# Side-chain changes in a helical minibinder against Q9YDZ1

The target was the protein with UniProt accession Q9YDZ1, or possibly one domain of it.

Target sequence: MVQGLPGEFEDYLYRVIASLYRYAERLVVVDYPSSPTRRSIDLIVSLPGSRVVLIKAIYDASLISKKEVEELSAVANSLGVSAVIIAERMGREDLLTGVVYDRYGVNMVNLETFENFVSGREEVYVTRYKDIYTVSISSEKLREKRLEKGLSLGHLAYMLKTSRKSIYEYERGVMSPSVEKAEKLVDILGEEILEPIDILTSPRKPVSKRDFDKPEEALVGEKLLELGFKVSHAKRTVVDLVAGRSGEEGVGSRIMIVVKRSREGRERMMSRIMKGVKMGSILSSSLYAVVNREEKSLIKDIDYTKTIVKDVREFINDVSRGRVEENEE

Its site comprised a loop from Lys209 to Lys214 and helical stretches around Pro215 to Glu226 and Val312 to Arg321, where nonpolar side chains lay among charged ones.

Starting binder, 95 residues: SPEELREAIERFYEAIRIVLEAFYLEEQGRLEEAMEKYREAVRILEEVLKELEKVLPRIDSEEERKAVERVIEFLREAIELYLEFVEELEKQLGE

Folding the sequences together gives this model.
């Protein structure tokens, strides 16, 4: 049955870390909040080709809720990076190797599937859709090969014992065939119609998170939205706000913000800042700590080369003038 | 009182836009205009707060009551923050 204690959850997380360490150029562990079932992000990895991926790693994915996954999705979307859930099971069902599952619009795979994908050992072609398995095919190659064989939509539909509409929808990319129908298509048209799935795509249903907890967060977030950033408020990770903007100017901009909480002691604030610096480094993102003027002295031991400390007005003025410093590693 | 909470949220975002405008005016050296904008934002939030405080005693659901109390506390914090902006600007104008 399911592990009930943080140590057991960390055993699976360490399995994932140990596996991915060989393939990642950089890897950062996000261990905040302390409860694994309440965290939206467990790992951030940088893969060859400068692909950054936010990872939720949990043995049984039924233990995380829609809220955690929606935050993972929103943060990834705002930062312009990928997100994936790595899990071995969903409730009573084991995840199959070579299959992509969906969890609230985020791709979910078992560890072996993820390893095979990032190492280049195996492509992934199969998605679990509702209660059946479907195969990814290239709409363009499907049409091309059908026409080469001189087959009409109706003739191919007859051979598959399906409708002309189904073939039309396959060729438009609206629908994917079942494994059974995909096998027949490959027998008729060849393996060239198969299209590998990129499991590291952006989340499909990102939701803007604008439910701010503090007035300072609201001012900051709304100003960044005005400036064209995608902005998300995060409640289940180290930082309080993330913002990103894809630049026609080339490299996008990323900003991460920690806002001092009303009852937060110095030690906890400093811990979040230090963890936020680690996130920022792998994301090539500036980290801001937003505090009021009287509270700046509470955080004196910060490495100011990696963290920018501002009050709300100072932050707003900086971003309005384009004076946002970036942490470029 | 979902309607009243939705209206409160809409008016809060109106106040945010006014404060952001005040920041801009202040940056341009238009301090008296900025002051008026800060005060306008505060007045909006004070009205919203007053309306929510009238509704609070009529809420039977403990879950809904706590949600409204959280919004009230949030608005009080916002008013305090905006009043700090007003105080700072008053000192500049008094000189």
């Amino acid at each position: 049955m399911v592990q009930g204690l943080p140590g057991e959850f960390e055993d699976y997380l360490y399995r994932v870390i140990a596996s991915l360490y060989r393939y990642a150029e950089r890897l950062v562990v996000v261990d905040y909040p302390s409860s694994p079932t309440r965290r939206s992000i467990d790992l951030i990895v940088s893969l060859p080709g400068s692909r950054v991926v936010l990872i939720k790693a949990i043995y049984d994915a039924s233990l995380i809720s829609k809220k955690e996954v929606e935050e993972l999705s929103a943060v990834a979307n705002s930062l312009g990076v990928s997100a994936v859930i790595i899990a071995e099971r969903m409730g009573r069902e084991d995840l199959l190797t070579g299959v992509v599952y969906d969890r609230y619009g985020v791709n979910m795979v078992n560890l072996e599937t993820f390893e095979n994908f990032v190492s280049g050992r195996e492509e992934v072609y199969v998605t679990r859709y509702k209660d059946i398995y479907t195969v990814s095919i290239s709409s363009e190659k499907l049409r091309e090969k059908r026409l080469e064989k001189g087959l009409s939509l109706g003739h191919l539909a007859y051979m598959l014992k399906t409708s002309r509409k189904s073939i039309y929808e396959y060729e438009r990319g609206v629908m994917s065939p079942s494994v059974e129908k995909a096998e027949k298509l490959v027998d008729i048209l060849g393996e060239e119609i198969l299209e590998p799935i990129d499991i590291l795509t952006s989340p499909r249903k990102p939701v803007s998170k604008r439910d701010f907890d503090k007035p300072e967060e609201a001012l900051v977030g709304e100003k960044l939205l005005e400036l064209g950033f995608k902005v998300s408020h995060a409640k289940r990770t180290v930082v309080d706000l993330v913002a990103g903007r894809s630049g026609e100017e080339g490299v996008g901009s990323r900003i991460m913000i920690v806002v001092k909480r009303s009852r937060e002691g110095r030690e906890r604030m400093m811990s979040r800042i230090m963890k936020g610096v680690k996130m920022g480094s792998i994301l090539s993102s500036s980290l801001y700590a937003v505090v009021n003027r009287e509270e700046k002295s509470l955080i004196k031991d910060i490495d100011y080369t990696k963290t920018i400390v501002k009050d709300v007005r100072e932050f707003i003025n900086d971003v309005s003038r384009g004076r946002v410093e970036e942490n470029e590693e | 009182s979902p309607e009243e909470l939705r209206e409160a949220i809409e008016r809060f975002y109106e106040a945010i836009r006014i404060v952001l405008e005040a920041f801009y005016l202040e940056e341009q050296g238009r301090l008296e205009e900025a002051m008026e904008k800060y005060r306008e934002a505060v007045r909006i939030l004070e009205e919203v707060l007053k309306e929510l405080e009238k509704v609070l005693p009529r809420i039977d659901s403990e879950e809904e009551r706590k949600a409204v109390e959280r919004v009230i506390e949030f608005l009080r914090e916002a008013i305090e923050l905006y009043l700090e902006f007003v105080e700072e600007l008053e000192k500049q104008l008094g000189e």

In the binder's first helix, Phe12, Ile16, Val19, Leu20 and Phe23 covered target Ala218, Leu219 and Ile316, while Glu26 and Glu27 paired with target Arg313 and Arg321. The third helix lay against target Pro215. All structures and outcomes here were computed, and none was measured in an experiment.

## Tyr24Glu/Tyr82Trp

Tyr24Glu/Tyr82Trp ranked level with the starting design and was not kept. In the first helix, Tyr24 had no steady partner, whereas Glu24 formed salt bridges with target Lys223 and Arg323. It also approached target Glu226, whose like charge may have offset them. In the third helix, Trp82 only grazed target Leu219, as the tyrosine had.

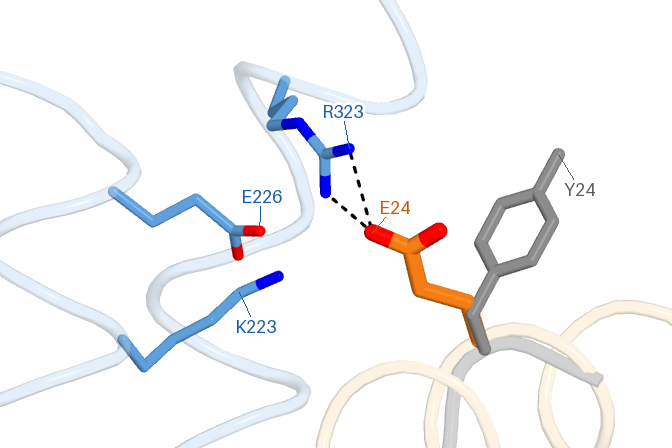
Tyr24Glu is shown with target Lys223, Glu226 and Arg323, with the old side chain gray, the new one orange and target residues blue. Throughout, dashed lines are the polar contacts of just the one model drawn; some don't hold up in repeat predictions, and the text doesn't count them.

## Phe12Leu/Phe23Trp/Tyr24Glu

Phe12Leu/Phe23Trp/Tyr24Glu was predicted to destabilize the complex greatly, so the starting design stayed. Leu12 lost the phenylalanine's contact with target Ala218. Trp23 spread from target Ile316 onto Val312 and Arg313, and Glu24 paired with target Lys223. The bulky indole may have fitted poorly despite its wider reach, but no change was tested alone.

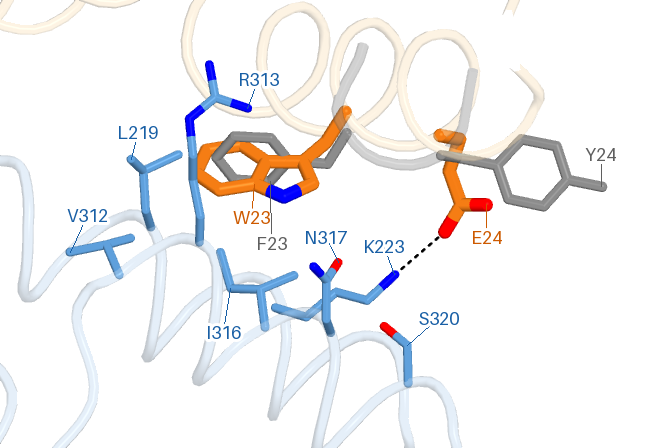
Phe23Trp and Tyr24Glu are shown with target residues including Lys223, Val312, Arg313 and Ile316.

## Phe12Ile/Tyr24Glu/Ile44Arg/Glu77Asp

Phe12Ile/Tyr24Glu/Ile44Arg/Glu77Asp came out ahead in the prediction and became the current lead. Ile12, Glu24 and the second helix's Arg44 made no lasting target contact, and Asp77 in the third helix rested on target Pro215 as the glutamate had. Binder Ile9 and Phe74 gained target Phe212, while binder Phe85 left target Leu219. Better seating against the loop may have helped, but the changed residues' own contacts did not explain the gain.

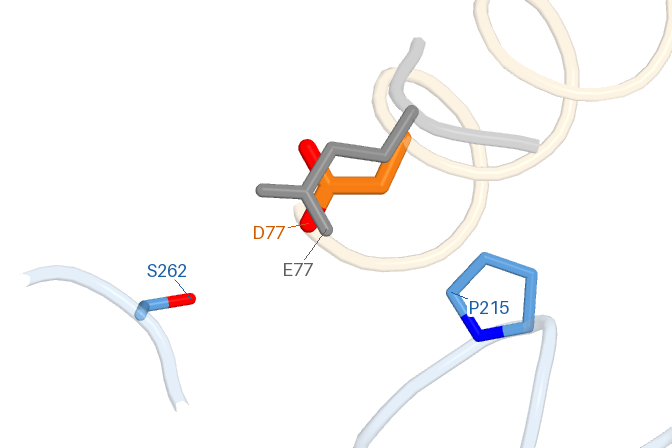
Glu77Asp is shown with target Pro215 and Ser262.

## Glu26Asp/Phe74Ile/Asp77Val

Glu26Asp/Phe74Ile/Asp77Val ranked far lower than the current lead and was dropped. Asp26 kept the salt bridge to target Arg313, and Val77 stayed on target Pro215. Binder Phe74 had spanned target Phe212, Lys214, Pro215 and Ala218, but Ile74 reached only Phe212. The cost could have come from the shorter acid, the uncharged and helix-disfavoring valine, or thinner packing in this particular combination.

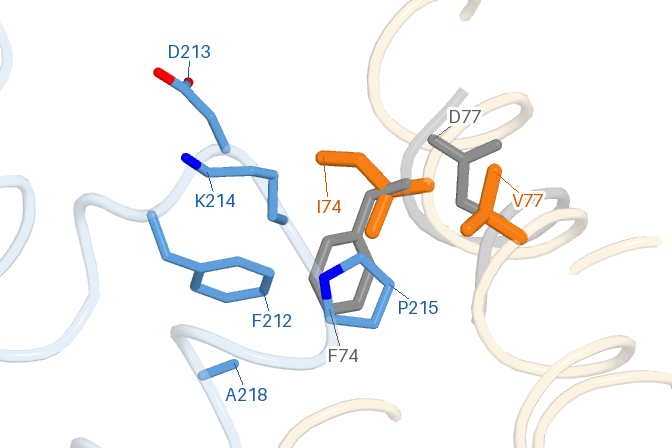
Phe74Ile and Asp77Val are shown with target Phe212 to Pro215 and Ala218.

## Ile9Trp/Glu27Asp/Arg44Ile/Asp77Glu

A slightly higher rank made Ile9Trp/Glu27Asp/Arg44Ile/Asp77Glu the current lead. Restored Glu77 added a salt bridge to target Lys214, plausibly through its longer reach, while restored Ile44 remained off the interface. Trp9 in the first helix only brushed target Phe212, where isoleucine had packed. Asp27 kept the salt bridge to target Arg321 but lost a hydrogen bond to Asn317. The small net gain could not be assigned to one change.

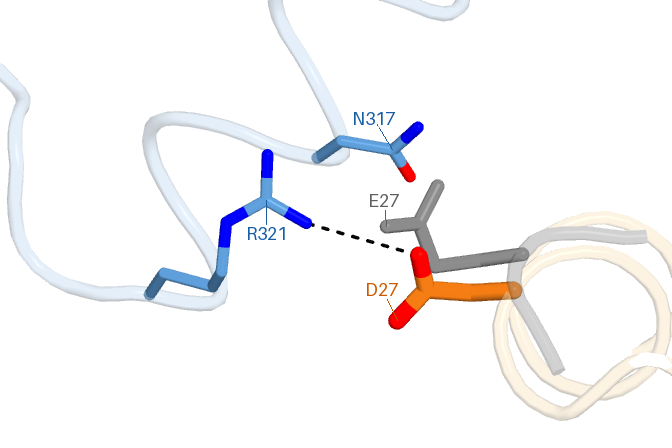
Glu27Asp is shown with target Asn317 and Arg321.

## Glu21Arg

Glu21Arg left the ranking essentially unchanged and was not adopted. Neither side chain at this first-helix position engaged the target, which probably explains why reversing the charge mattered so little.

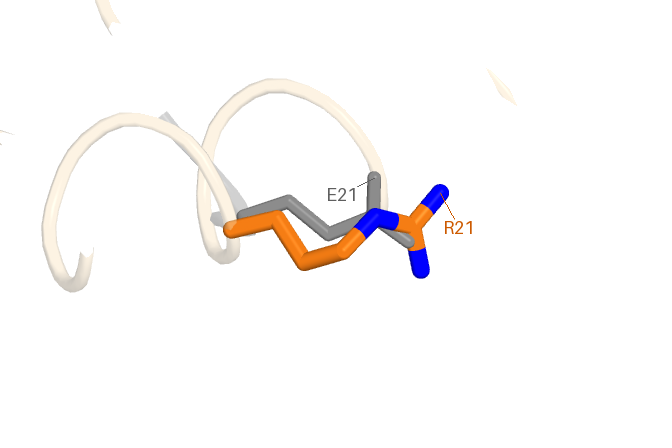
Glu21Arg is shown, with no target residue near enough to draw.

## Trp9Phe/Leu20Met/Asp27Glu

Trp9Phe/Leu20Met/Asp27Glu roughly tied with the current lead, which stayed in place. Phe9 lost the faint contact with target Phe212. Met20 held target Leu219, Glu222 and Lys223 but traded Ile316 for Glu226. Glu27 gave up the salt bridge to target Arg321 and merely skimmed Ser320. Flexible methionine seemed an adequate substitute for leucine in this setting.

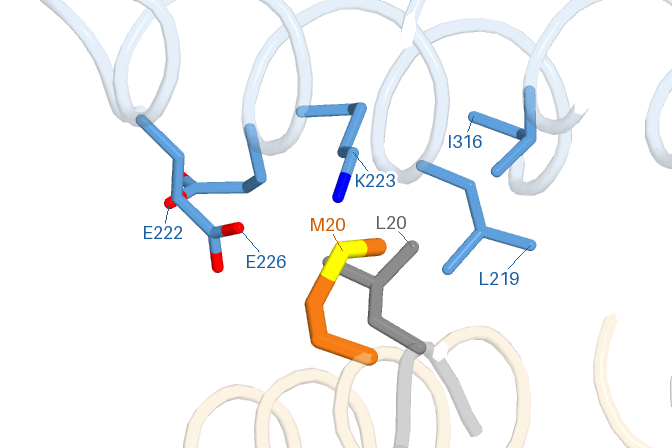
Leu20Met is shown with target Leu219, Glu222, Lys223, Glu226 and Ile316.

## Glu21Arg/Ala67Tyr

The prediction hardly moved for Glu21Arg/Ala67Tyr, and the variant was set aside. Neither position 21 nor position 67, in the third helix, held a target contact before or after. Elsewhere, binder Arg17 and Glu24 gained salt bridges to target Glu222 and Arg323, while binder Tyr13 lost its hydrogen bond to the backbone of target Arg210.

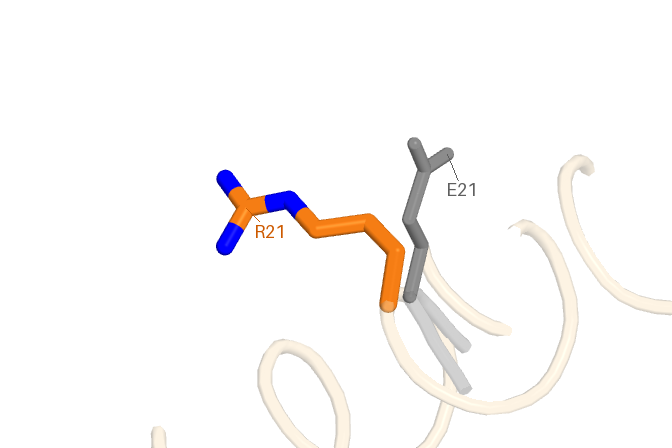
Glu21Arg is shown without target residues, as none lay close by.

## Tyr13Glu/Asp27Tyr/Leu81Asn

Tyr13Glu/Asp27Tyr/Leu81Asn was predicted to stabilize the complex slightly and became the current lead. Tyr27 replaced a salt bridge with packing against target Asn317 and Arg321, whose flat side-chain groups can suit an aromatic ring. In the first helix, Glu13 lost the tyrosine's contacts with target Arg210 and Glu222. In the third, Asn81 kept only a light touch on target Pro215 and Glu216. However, binder Trp9 settled against target Asp211 and Phe212, and binder Arg17 against target Glu222. Together, the new contacts may have outweighed the losses.

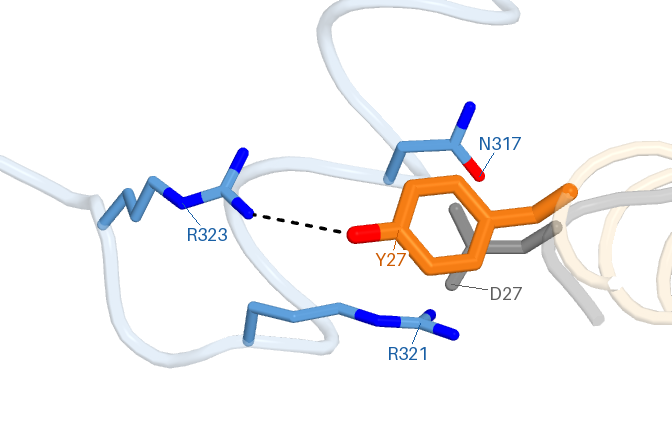
Asp27Tyr is shown with target Asn317, Arg321 and Arg323.

## Glu21Arg/Ala67Tyr/Asn81Leu

Glu21Arg/Ala67Tyr/Asn81Leu came out about even and was not carried forward. Leu81 regained its packing against target Pro215 and Glu216. Tyr67 now met target Phe212 and hydrogen-bonded to the backbone of target Arg210, while Arg21 remained out of contact. Losses in the first helix, including that of binder Ile16 against target Ala218, may have cancelled these additions.

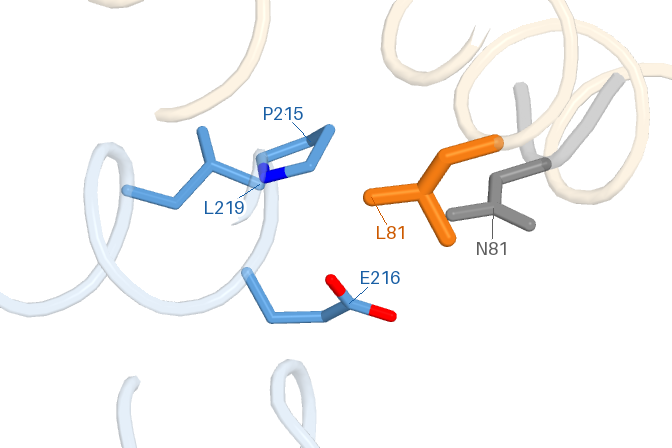
Asn81Leu is shown with target Pro215, Glu216 and Leu219.

## Leu20Ile

The single change Leu20Ile ranked worse and was discarded. Ile20 retained target Glu222 and Lys223 but lost the leucine's nonpolar partners, Leu219 and Ile316. Binder Trp9 also came away from the target loop. Isoleucine branches closer to the backbone than leucine or the unbranched methionine allows for, so shape probably mattered here as well as hydrophobicity.

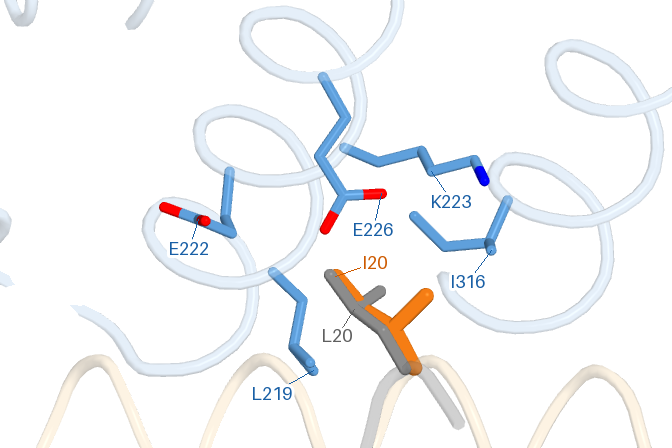
Leu20Ile is shown with target Leu219, Glu222, Lys223, Glu226 and Ile316.

## Glu13Tyr/Glu21Arg

With Glu13Tyr/Glu21Arg the rank held steady, and the current lead was retained. Unlike the glutamate, Tyr13 hydrogen-bonded to the backbone of target Arg210 and lay against Arg210, Phe212 and Glu222. Binder Trp9 and Arg17 lost target Phe212 and Glu222, respectively, suggesting that the tyrosine took over surface its neighbors had already covered. Arg21 again found no partner.

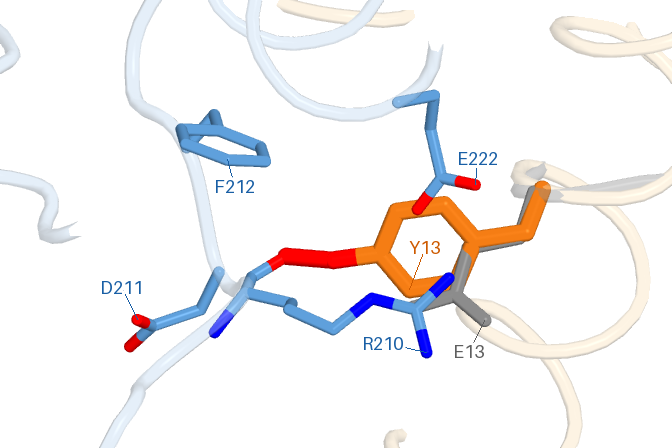
Glu13Tyr is shown with target Arg210, Asp211, Phe212 and Glu222.

## Glu13Tyr/Ala67Tyr

Glu13Tyr/Ala67Tyr came out behind in the prediction and was dropped. Tyr13 made the same contacts as in the previous variant, and Tyr67 made no steady ones. Binder Trp9 lost target Asp211 and Phe212, and binder Arg17 left target Glu222. Each tyrosine had been tolerated in other variants, so they may have interfered near the loop, although the contacts did not establish this.

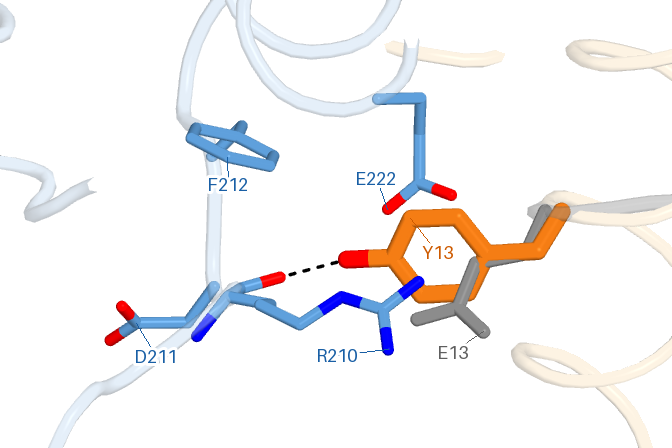
Glu13Tyr is shown beside target Arg210 to Phe212 and Glu222.

## Phe23Met/Phe74Ile

Phe23Met/Phe74Ile ranked slightly better and was kept. Met23 retained target Arg313 and Ile316 while releasing Leu219 and Val312. Ile74 retained target Phe212, Asp213 and Pro215 while releasing Lys214 and Ala218. Binder Ile16 gained target Phe212, and binder Tyr27 hydrogen-bonded to target Arg321, so the smaller side chains may have let the helices settle differently. Phe74Ile had also appeared in a variant that ranked far lower, which suggests that the accompanying residues mattered.

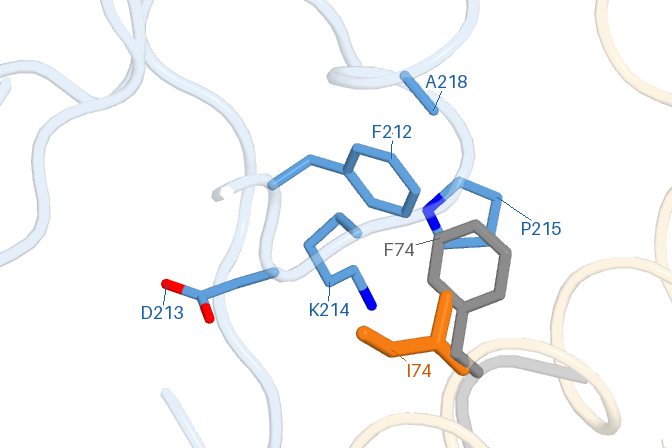
Phe74Ile is shown with target Phe212 to Pro215 and Ala218.

## The resulting design

This last variant was the best overall and ranked far higher than the start, with a confidently predicted interface. Its net changes were Ile9Trp/Phe12Ile/Tyr13Glu/Phe23Met/Tyr24Glu/Glu27Tyr/Phe74Ile/Leu81Asn.

Final binder: SPEELREAWERIEEAIRIVLEAMELEYQGRLEEAMEKYREAVRILEEVLKELEKVLPRIDSEEERKAVERVIEILREAIENYLEFVEELEKQLGE

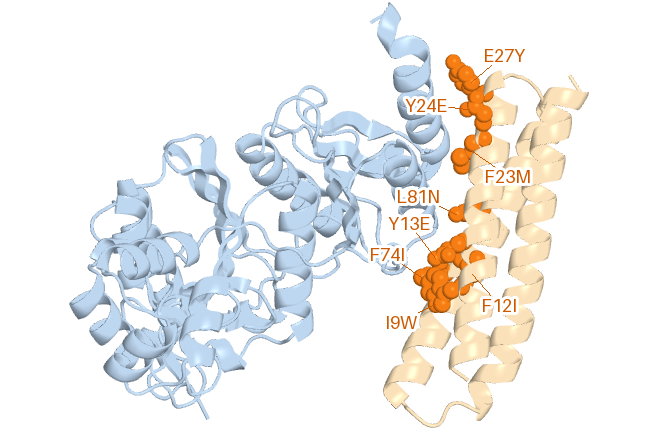
The final complex is shown with the target pale blue, the binder pale orange and side chains that differ from the start as orange spheres.

## What the predictions favored

The predictions favored a nonpolar face on the binder's first helix, with Ile16, Val19, Leu20 and Met23 covering the surface around target Leu219 and Ile316. Position 20 gave the clearest evidence: leucine suited it, methionine appeared tolerable, and isoleucine ranked lower. Binder Trp9 and Ile74 covered target Phe212, while binder Ile74, Glu77 and Ala78 surrounded target Pro215.

At the edges, the final model paired binder acids with target bases: Glu13 with Arg210, Glu77 with Lys214, and Glu26 and Glu88 with Arg313. Binder Tyr27 offered target Arg321 both a ring and a hydrogen bond. Because every gain came from grouped changes, these individual preferences remained tentative.

Besides Leu20Ile, the changes to avoid were the combinations Phe12Leu/Phe23Trp/Tyr24Glu, Glu26Asp/Phe74Ile/Asp77Val and Glu13Tyr/Ala67Tyr. Reversing the charge at binder position 21 brought no predicted benefit, and added contacts often brought none when existing ones were lost in exchange.